Edits to a Minibinder Against a LytTR Family Regulator

The target was a LytTR family transcriptional regulator from an Acidobacteriota bacterium, possibly a single domain of the protein. Its binding site consisted mainly of β-strands, with aromatic and aliphatic side chains set among charged ones and short loops alongside.

Target sequence: MRRVLEEVRSAAAPPKYLKRLAVKNASHTFILQTDEIDWIGAAGNYVELHVGRETHLIRERLSHLEQKLDPEKFARVHRSTIVRVERIKTLHPLFNGDYLIVLHTGAKLNASRIYQEKLLSLLTE

Starting binder, 65 residues: QSEDYRRALELVAEYVREVKANGLSEEQRAEEFLRFRQRLRQIPAFSNNAAVSEASELAERLLAQ

Backbone model:
Amino acid sequence: MRRVLEEVRSAAAPPKYLKRLAVKNASHTFILQTDEIDWIGAAGNYVELHVGRETHLIRERLSHLEQKLDPEKFARVHRSTIVRVERIKTLHPLFNGDYLIVLHTGAKLNASRIYQEKLLSLLTE
Amino acid sequence: QSEDYRRALELVAEYVREVKANGLSEEQRAEEFLRFRQRLRQIPAFSNNAAVSEASELAERLLAQ
């Protein structure tokens, strides 16, 4: 029974990573699809979810959210920043070994040297 | 550049005063925090997310006092 249930989960199981987030503001709660997110920034006791020109807050730790997101689609690039890799337009090396990331939306994000190995591996095939 | 930092400190102080003076719900406080960070990003020296986050951390430390 247990092995059959695991096989069913593998074949037609729900996603292993978050697909949706509930976002609550003073007026209402709405559902945000994770594939709409461009980048996520730490903001005190919250994280900012950046979706186009909109920004939403949820009460969460950046590291906890990182663990729930698809690591092939999202990369931690700074102690305070997770980026959706497919939204990156350009990378610009900086003299100190960091990178400046420019997204298709025009957003500019710092990528620190400590985090760059995963990012660079995801950008190569 | 020094004018940008002075303006940012004014925004921090204004935000801290508003939060301390009002009995905001958690959702209302989150909305005020987001608005404060958006205002910071309009300052040229604070267009970078790291700089905005540093100013936000200062604001949160002041609220904890």

The binder met the site through its second and third helices and the loop between them. Each variant was compared with the parent, meaning the best design up to that point. All structures and binding effects came from computation, and none was measured.

1. Methionine in place of Ala30 scored above the parent in predicted binding. Alanine, on the second helix, had touched only the target's Tyr46, whereas methionine also reached its Leu57. The longer nonpolar chain probably covered this hydrophobic patch more fully. The variant became the parent.

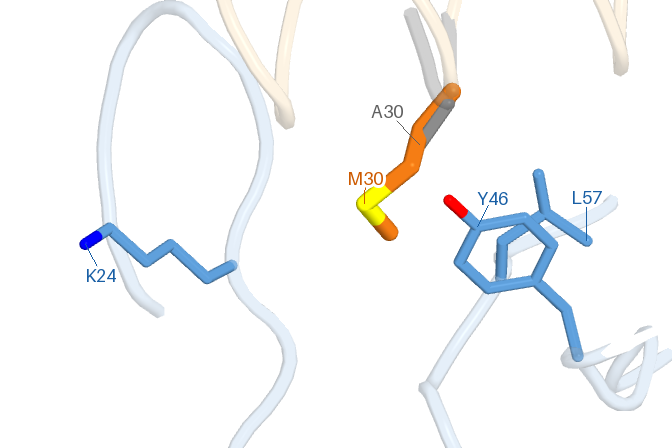
Methionine in place of Ala30 near target Lys24, Tyr46 and Leu57, with the old side chain gray, the new one orange and the target's residues blue. The close-ups each come from a single predicted structure, whose polar contacts are dashed; a bond that most other predictions lack is treated as absent in the text.

2. For isoleucine in place of Glu31, predicted binding was lower. The second-helix glutamate had rested against the target's Ala26 and hydrogen-bonded to its backbone. An isoleucine side chain cannot make that bond, but the variant had no reliable pose from which to confirm a cause.

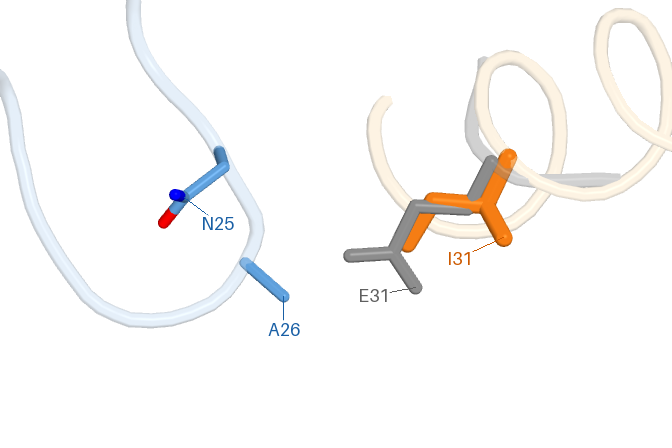
Isoleucine in place of Glu31, near target Asn25 and Ala26.

3. Glutamine in place of both Glu27 and Asn49 was predicted to make the binder hold the target about as well as before. On the second helix, Gln27 stayed against the target's Asn25 and Ala26 but lost Lys24, a salt-bridge partner. On the third, Gln49 kept the contact with target Trp39 and added hydrogen bonds to the Ala42 backbone and Ser80. The binder's Asn48 also bonded to target Asn110, as in the starting design. Gains and losses may have cancelled, or each may have mattered little. The parent was retained.

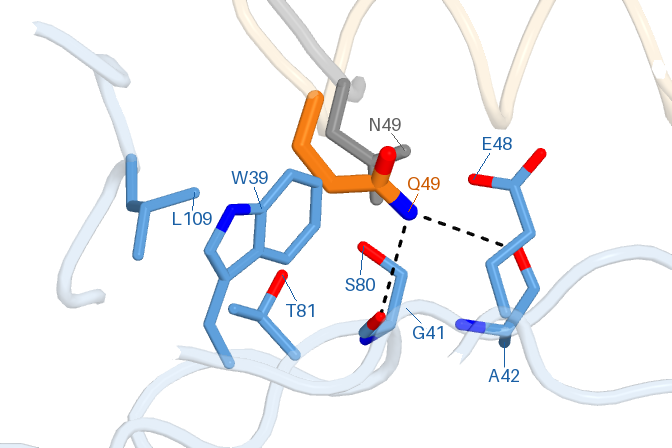
Glutamine in place of Asn49, near target Trp39, Ala42 and Ser80.

4. Computed scoring put methionine in place of Glu27 level with the parent. Methionine lay against the target's Lys24 and Asn25, giving up Ala26 and the salt bridge. Together with the previous variant, this suggested that the charge pair was dispensable. The edit was not kept.

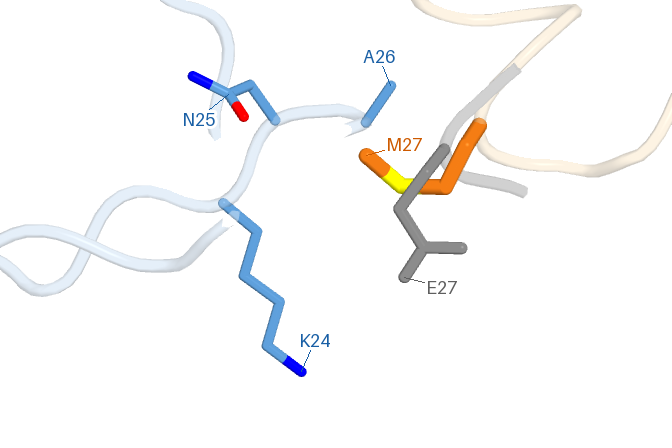
Methionine in place of Glu27, near target Lys24, Asn25 and Ala26.

5. With methionine in place of Ala50, modelled binding held steady. This third-helix alanine had made no lasting contact, while methionine reached the target's His78 and Asn110, and the bond from binder Asn48 to Asn110 appeared again. Nonpolar bulk against these polar residues seemed to offer little, and the parent stood.

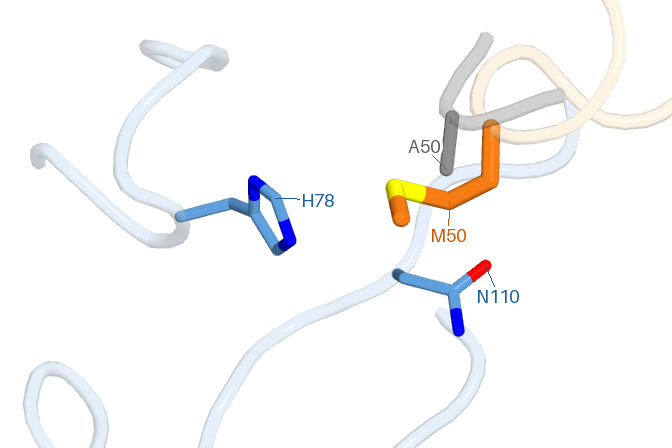
Methionine in place of Ala50, near target His78 and Asn110.

6. Histidine in place of both Glu31 and Asn49 was expected to leave the binder neither stronger nor weaker. His31 made no stable contact with the target. His49 lay against the target's Trp39 and Gly41 and hydrogen-bonded to the Ala42 backbone. The Glu31 hydrogen bond could thus be given up, although His49 may have compensated. Neither edit was carried forward.

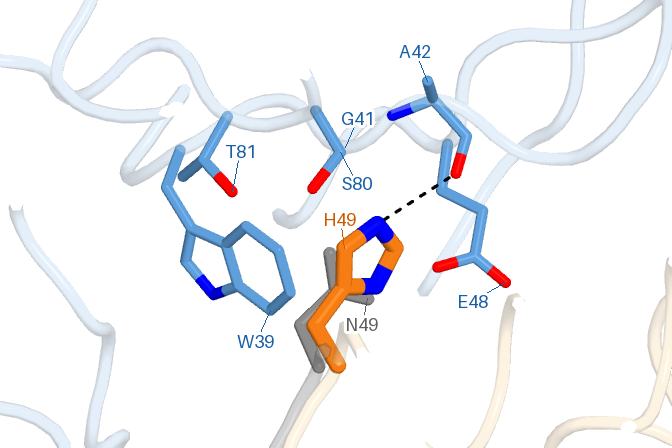
Histidine in place of Asn49, near target Trp39, Gly41 and Ala42.

7. Glutamate in place of Leu34 fell far below the parent in predicted binding. From the second helix, leucine had nestled against the target's Thr55 and Leu57. The variant could not be placed with confidence. A carboxylate would be costly to bury on that surface and might also be repelled by the target's nearby Glu48.

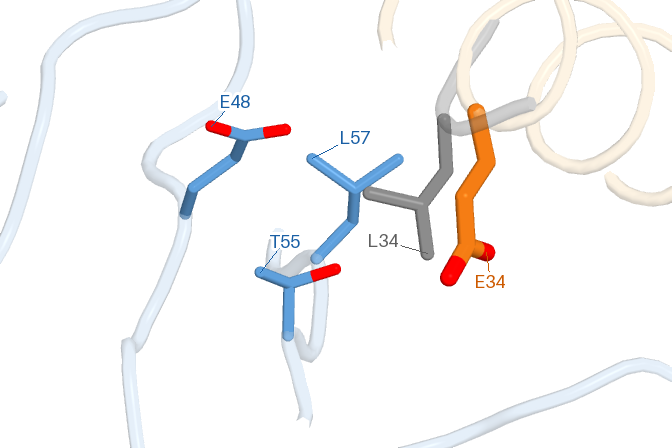
Glutamate in place of Leu34, near target Glu48, Thr55 and Leu57.

8. For leucine in place of Glu31 with glutamate in place of Phe33, computed binding was much lower, and no dependable pose emerged. The second-helix phenylalanine had covered the target's Ala43 and Tyr46, a poor setting for a charge. However, the bond from Glu31 to the target's Ala26 was removed too, so neither edit could be blamed alone.

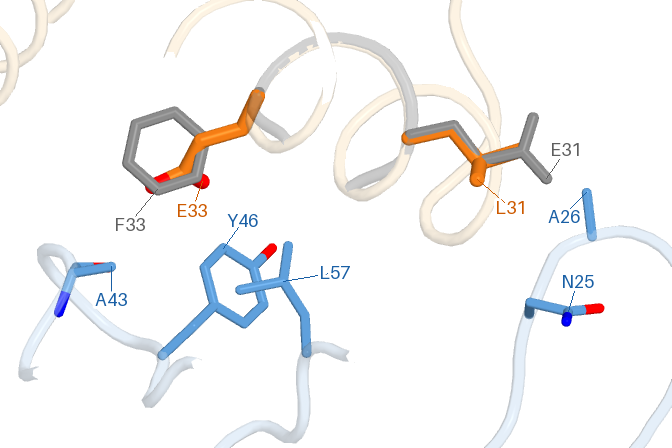
Glutamate in place of Phe33 and leucine in place of Glu31, laid onto the parent's pose near target Ala26, Ala43 and Tyr46.

9. Asparagine in place of Glu31, together with methionine in place of Gln38, made the binder a weaker predicted partner. Gln38, also on the second helix, had only grazed the target's Thr55. Asparagine may have been too short to reach the target's Ala26 backbone, but histidine had been tolerated without that contact. With the pose uncertain, the loss remained unexplained.

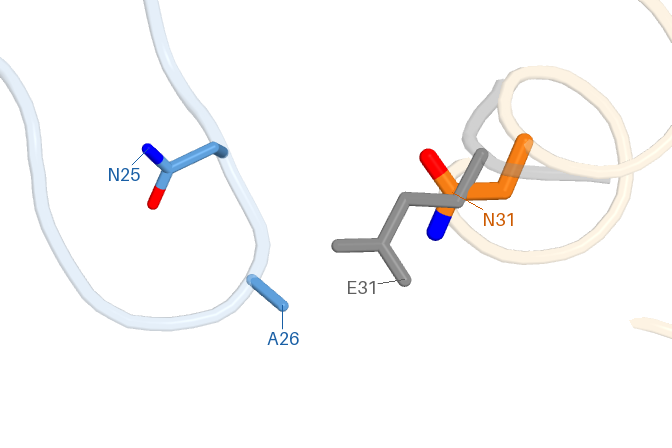
Asparagine in place of Glu31, near target Asn25 and Ala26.

10. Arginine in place of Met30 scored below the parent in modelled binding. No trustworthy pose replaced the methionine's contacts with target Tyr46 and Leu57. Arginine has ample reach, so its charge was the likelier problem on this hydrophobic patch, particularly with the target's Lys24 nearby.

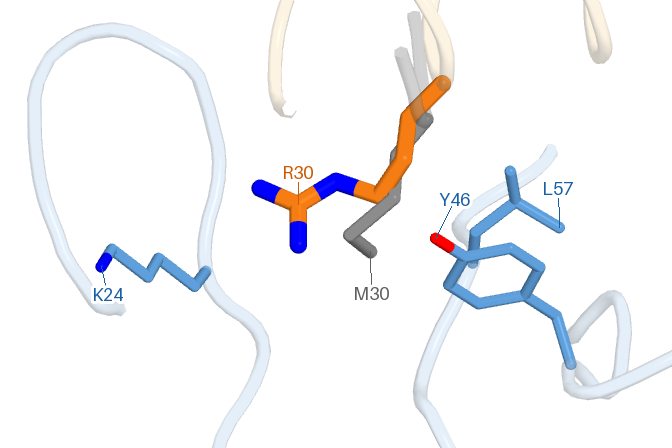
Arginine in place of Met30, near target Lys24, Tyr46 and Leu57.

11. For histidine in place of Met30 with aspartate in place of the binder's Glu57, predicted binding dropped sharply, leaving no well-defined pose. Histidine offered a polar ring where methionine had met the target's Tyr46 and Leu57. On the third helix, aspartate shortened a side chain that had formed a salt bridge with target Arg79. Either change could have contributed.

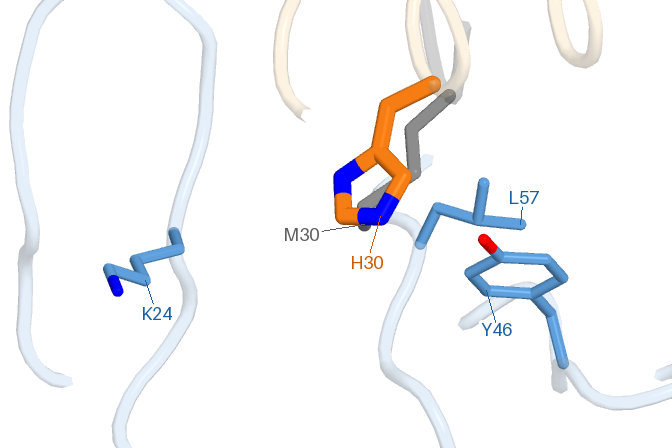
Histidine in place of Met30, near target Lys24, Tyr46 and Leu57.

12. Valine in place of Phe33, with glutamate in place of Ala50, was predicted to make the binder bind far better. Val33 kept the target's Tyr46 and exchanged Ala43 for Leu57. Glu50 reached the target's His78 and Asn110, as methionine had, but also hydrogen-bonded to the Asn110 backbone. Elsewhere, the binder's Glu26 gained contact with target Tyr46, and Met30 with target Ile58 and Arg59. The smaller valine may have let the helix settle closer, though its share could not be separated from that of Glu50. This variant became the parent.

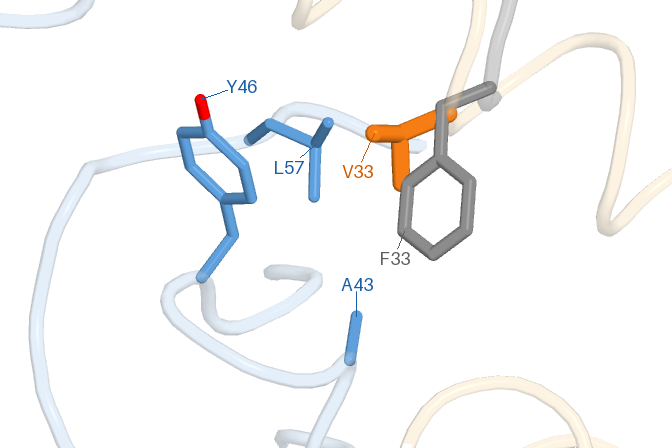
Valine in place of Phe33, near target Ala43, Tyr46 and Leu57.

13. Computed scoring placed leucine in place of Glu60 far below the parent. The third-helix glutamate had lain against the target's Gly44 and hydrogen-bonded to Asn45, whereas the variant had no secure pose. This turn of the target probably favored a polar partner over a branched hydrocarbon.

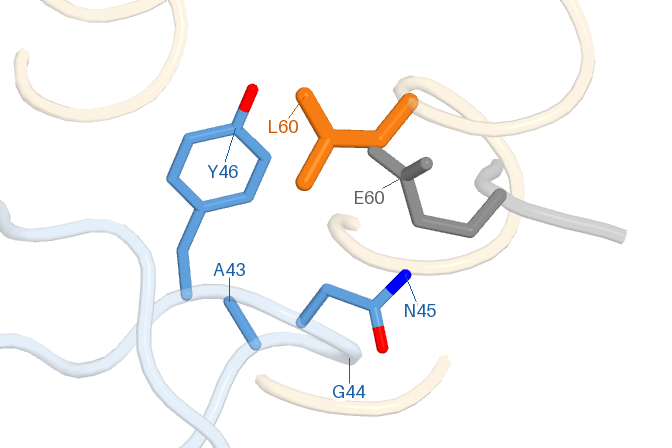
Leucine in place of Glu60, near target Gly44 and Asn45.

14. With glutamate in place of Gln42 and leucine in place of Glu60, expected binding was much lower and the pose unresolved. Gln42, on the second helix, had made no regular contact with the target. The leucine had caused a large fall by itself, so the result showed only that Glu42 did not rescue it.

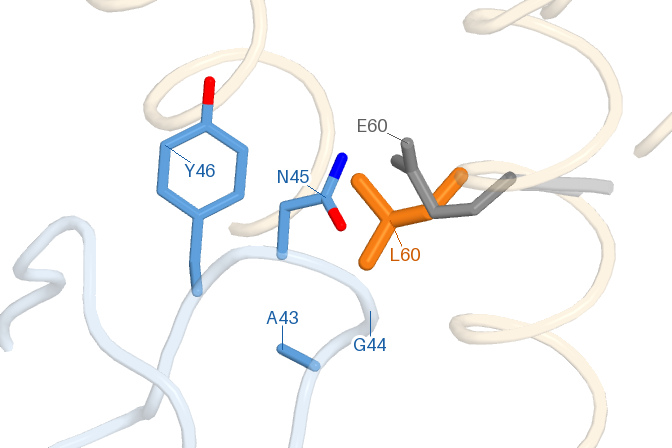
Leucine in place of Glu60, laid onto the parent's pose near target Gly44 and Asn45.

15. Threonine in place of Arg29, with valine in place of Asn49, made the binder far weaker in prediction. Arg29 had rested on the target's Tyr46 from the second helix, and Asn49 on its Trp39. Both replacements are short and β-branched, which could have reduced contact or strained the helices. No convincing pose was available to distinguish these explanations.

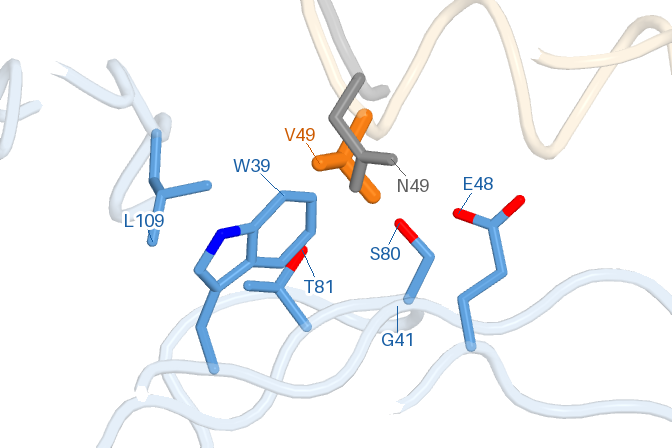
Valine in place of Asn49, near target Trp39, Gly41 and Ser80.

16. Glutamine in place of Asn49, with arginine in place of Glu50, scored above the parent in predicted binding. Gln49 kept the target's Trp39, added Leu109 and formed a backbone-to-backbone hydrogen bond with Lys108. Arg50 still touched target Asn110 but lost both the bond to its backbone and the contact with His78. The binder's Asn48 bonded to Asn110, and its Ser53 switched from the target's Ala42 backbone to Ser80. Meanwhile, binder Glu27 and Met30 lost contact with target Lys24 and Arg59, respectively. A closer fit along the Lys108 strand may have outweighed these losses. Since Gln49 had earlier appeared in a neutral variant, the gain could be assigned only to the pair, and both were kept.

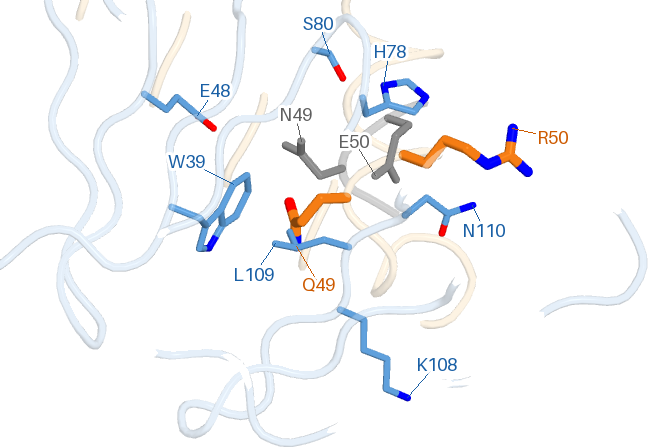
Glutamine in place of Asn49 and arginine in place of Glu50, near target Trp39, Lys108, Leu109 and Asn110.

17. For glutamine in place of Arg29 with leucine in place of Glu60, modelled binding was far lower, with no reliable pose. In the parent, Arg29 touched the target's Tyr46 and Glu60 its Gly44. The Asn45 bond was already absent, so its loss could not be the explanation here. The leucine's history made it the likelier cause, although Gln29 was never tested alone.

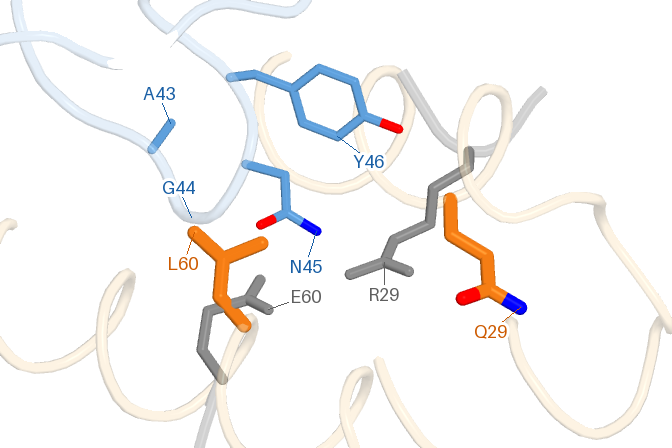
Leucine in place of Glu60 and glutamine in place of Arg29, laid onto the parent's pose near target Gly44 and Tyr46.

The best design was variant 16, which differed from the start at Met30, Val33, Gln49 and Arg50. It was predicted to bind far better than the starting binder, with a confidently modelled interface.

Final sequence: QSEDYRRALELVAEYVREVKANGLSEEQRMEEVLRFRQRLRQIPAFSNQRAVSEASELAERLLAQ

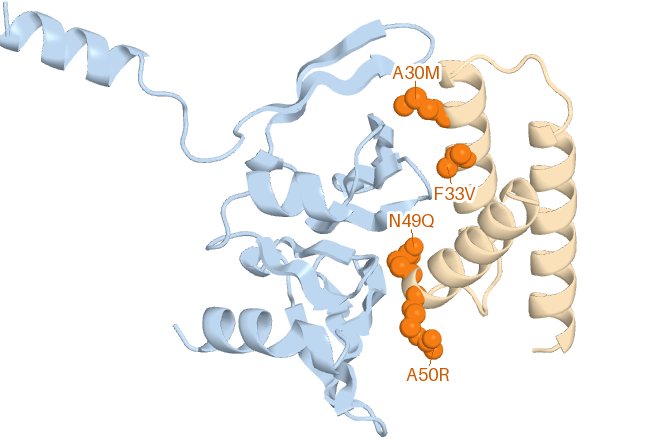
The final complex, with the target pale blue, the binder pale orange and the side chains that differ from the start shown as orange spheres.

Overall, the predictions favored nonpolar side chains at binder positions 30, 33 and 34, where methionine, valine and leucine covered the target's Tyr46, Thr55 and Leu57, with binder Arg29 also against Tyr46. Salt bridges surrounded this core: binder Glu26 to target Arg59, binder Arg37 and Arg41 to target Glu48, and binder Glu57 to target Arg79, though none of these was tested in isolation. A second region favored polar side chains, with binder Asn48, Gln49, Arg50 and Ser53 meeting the target's Trp39, Ser80 and the strand from Lys108 to Asn110. Position 27 tolerated uncharged residues, while glutamate remained the safest choice at 31 and 60. The predictions argued against charge at 30 or 34, isoleucine at 31 and leucine at 60 and, from paired edits only, against glutamate at 33 and short, branched residues at 29 and 49.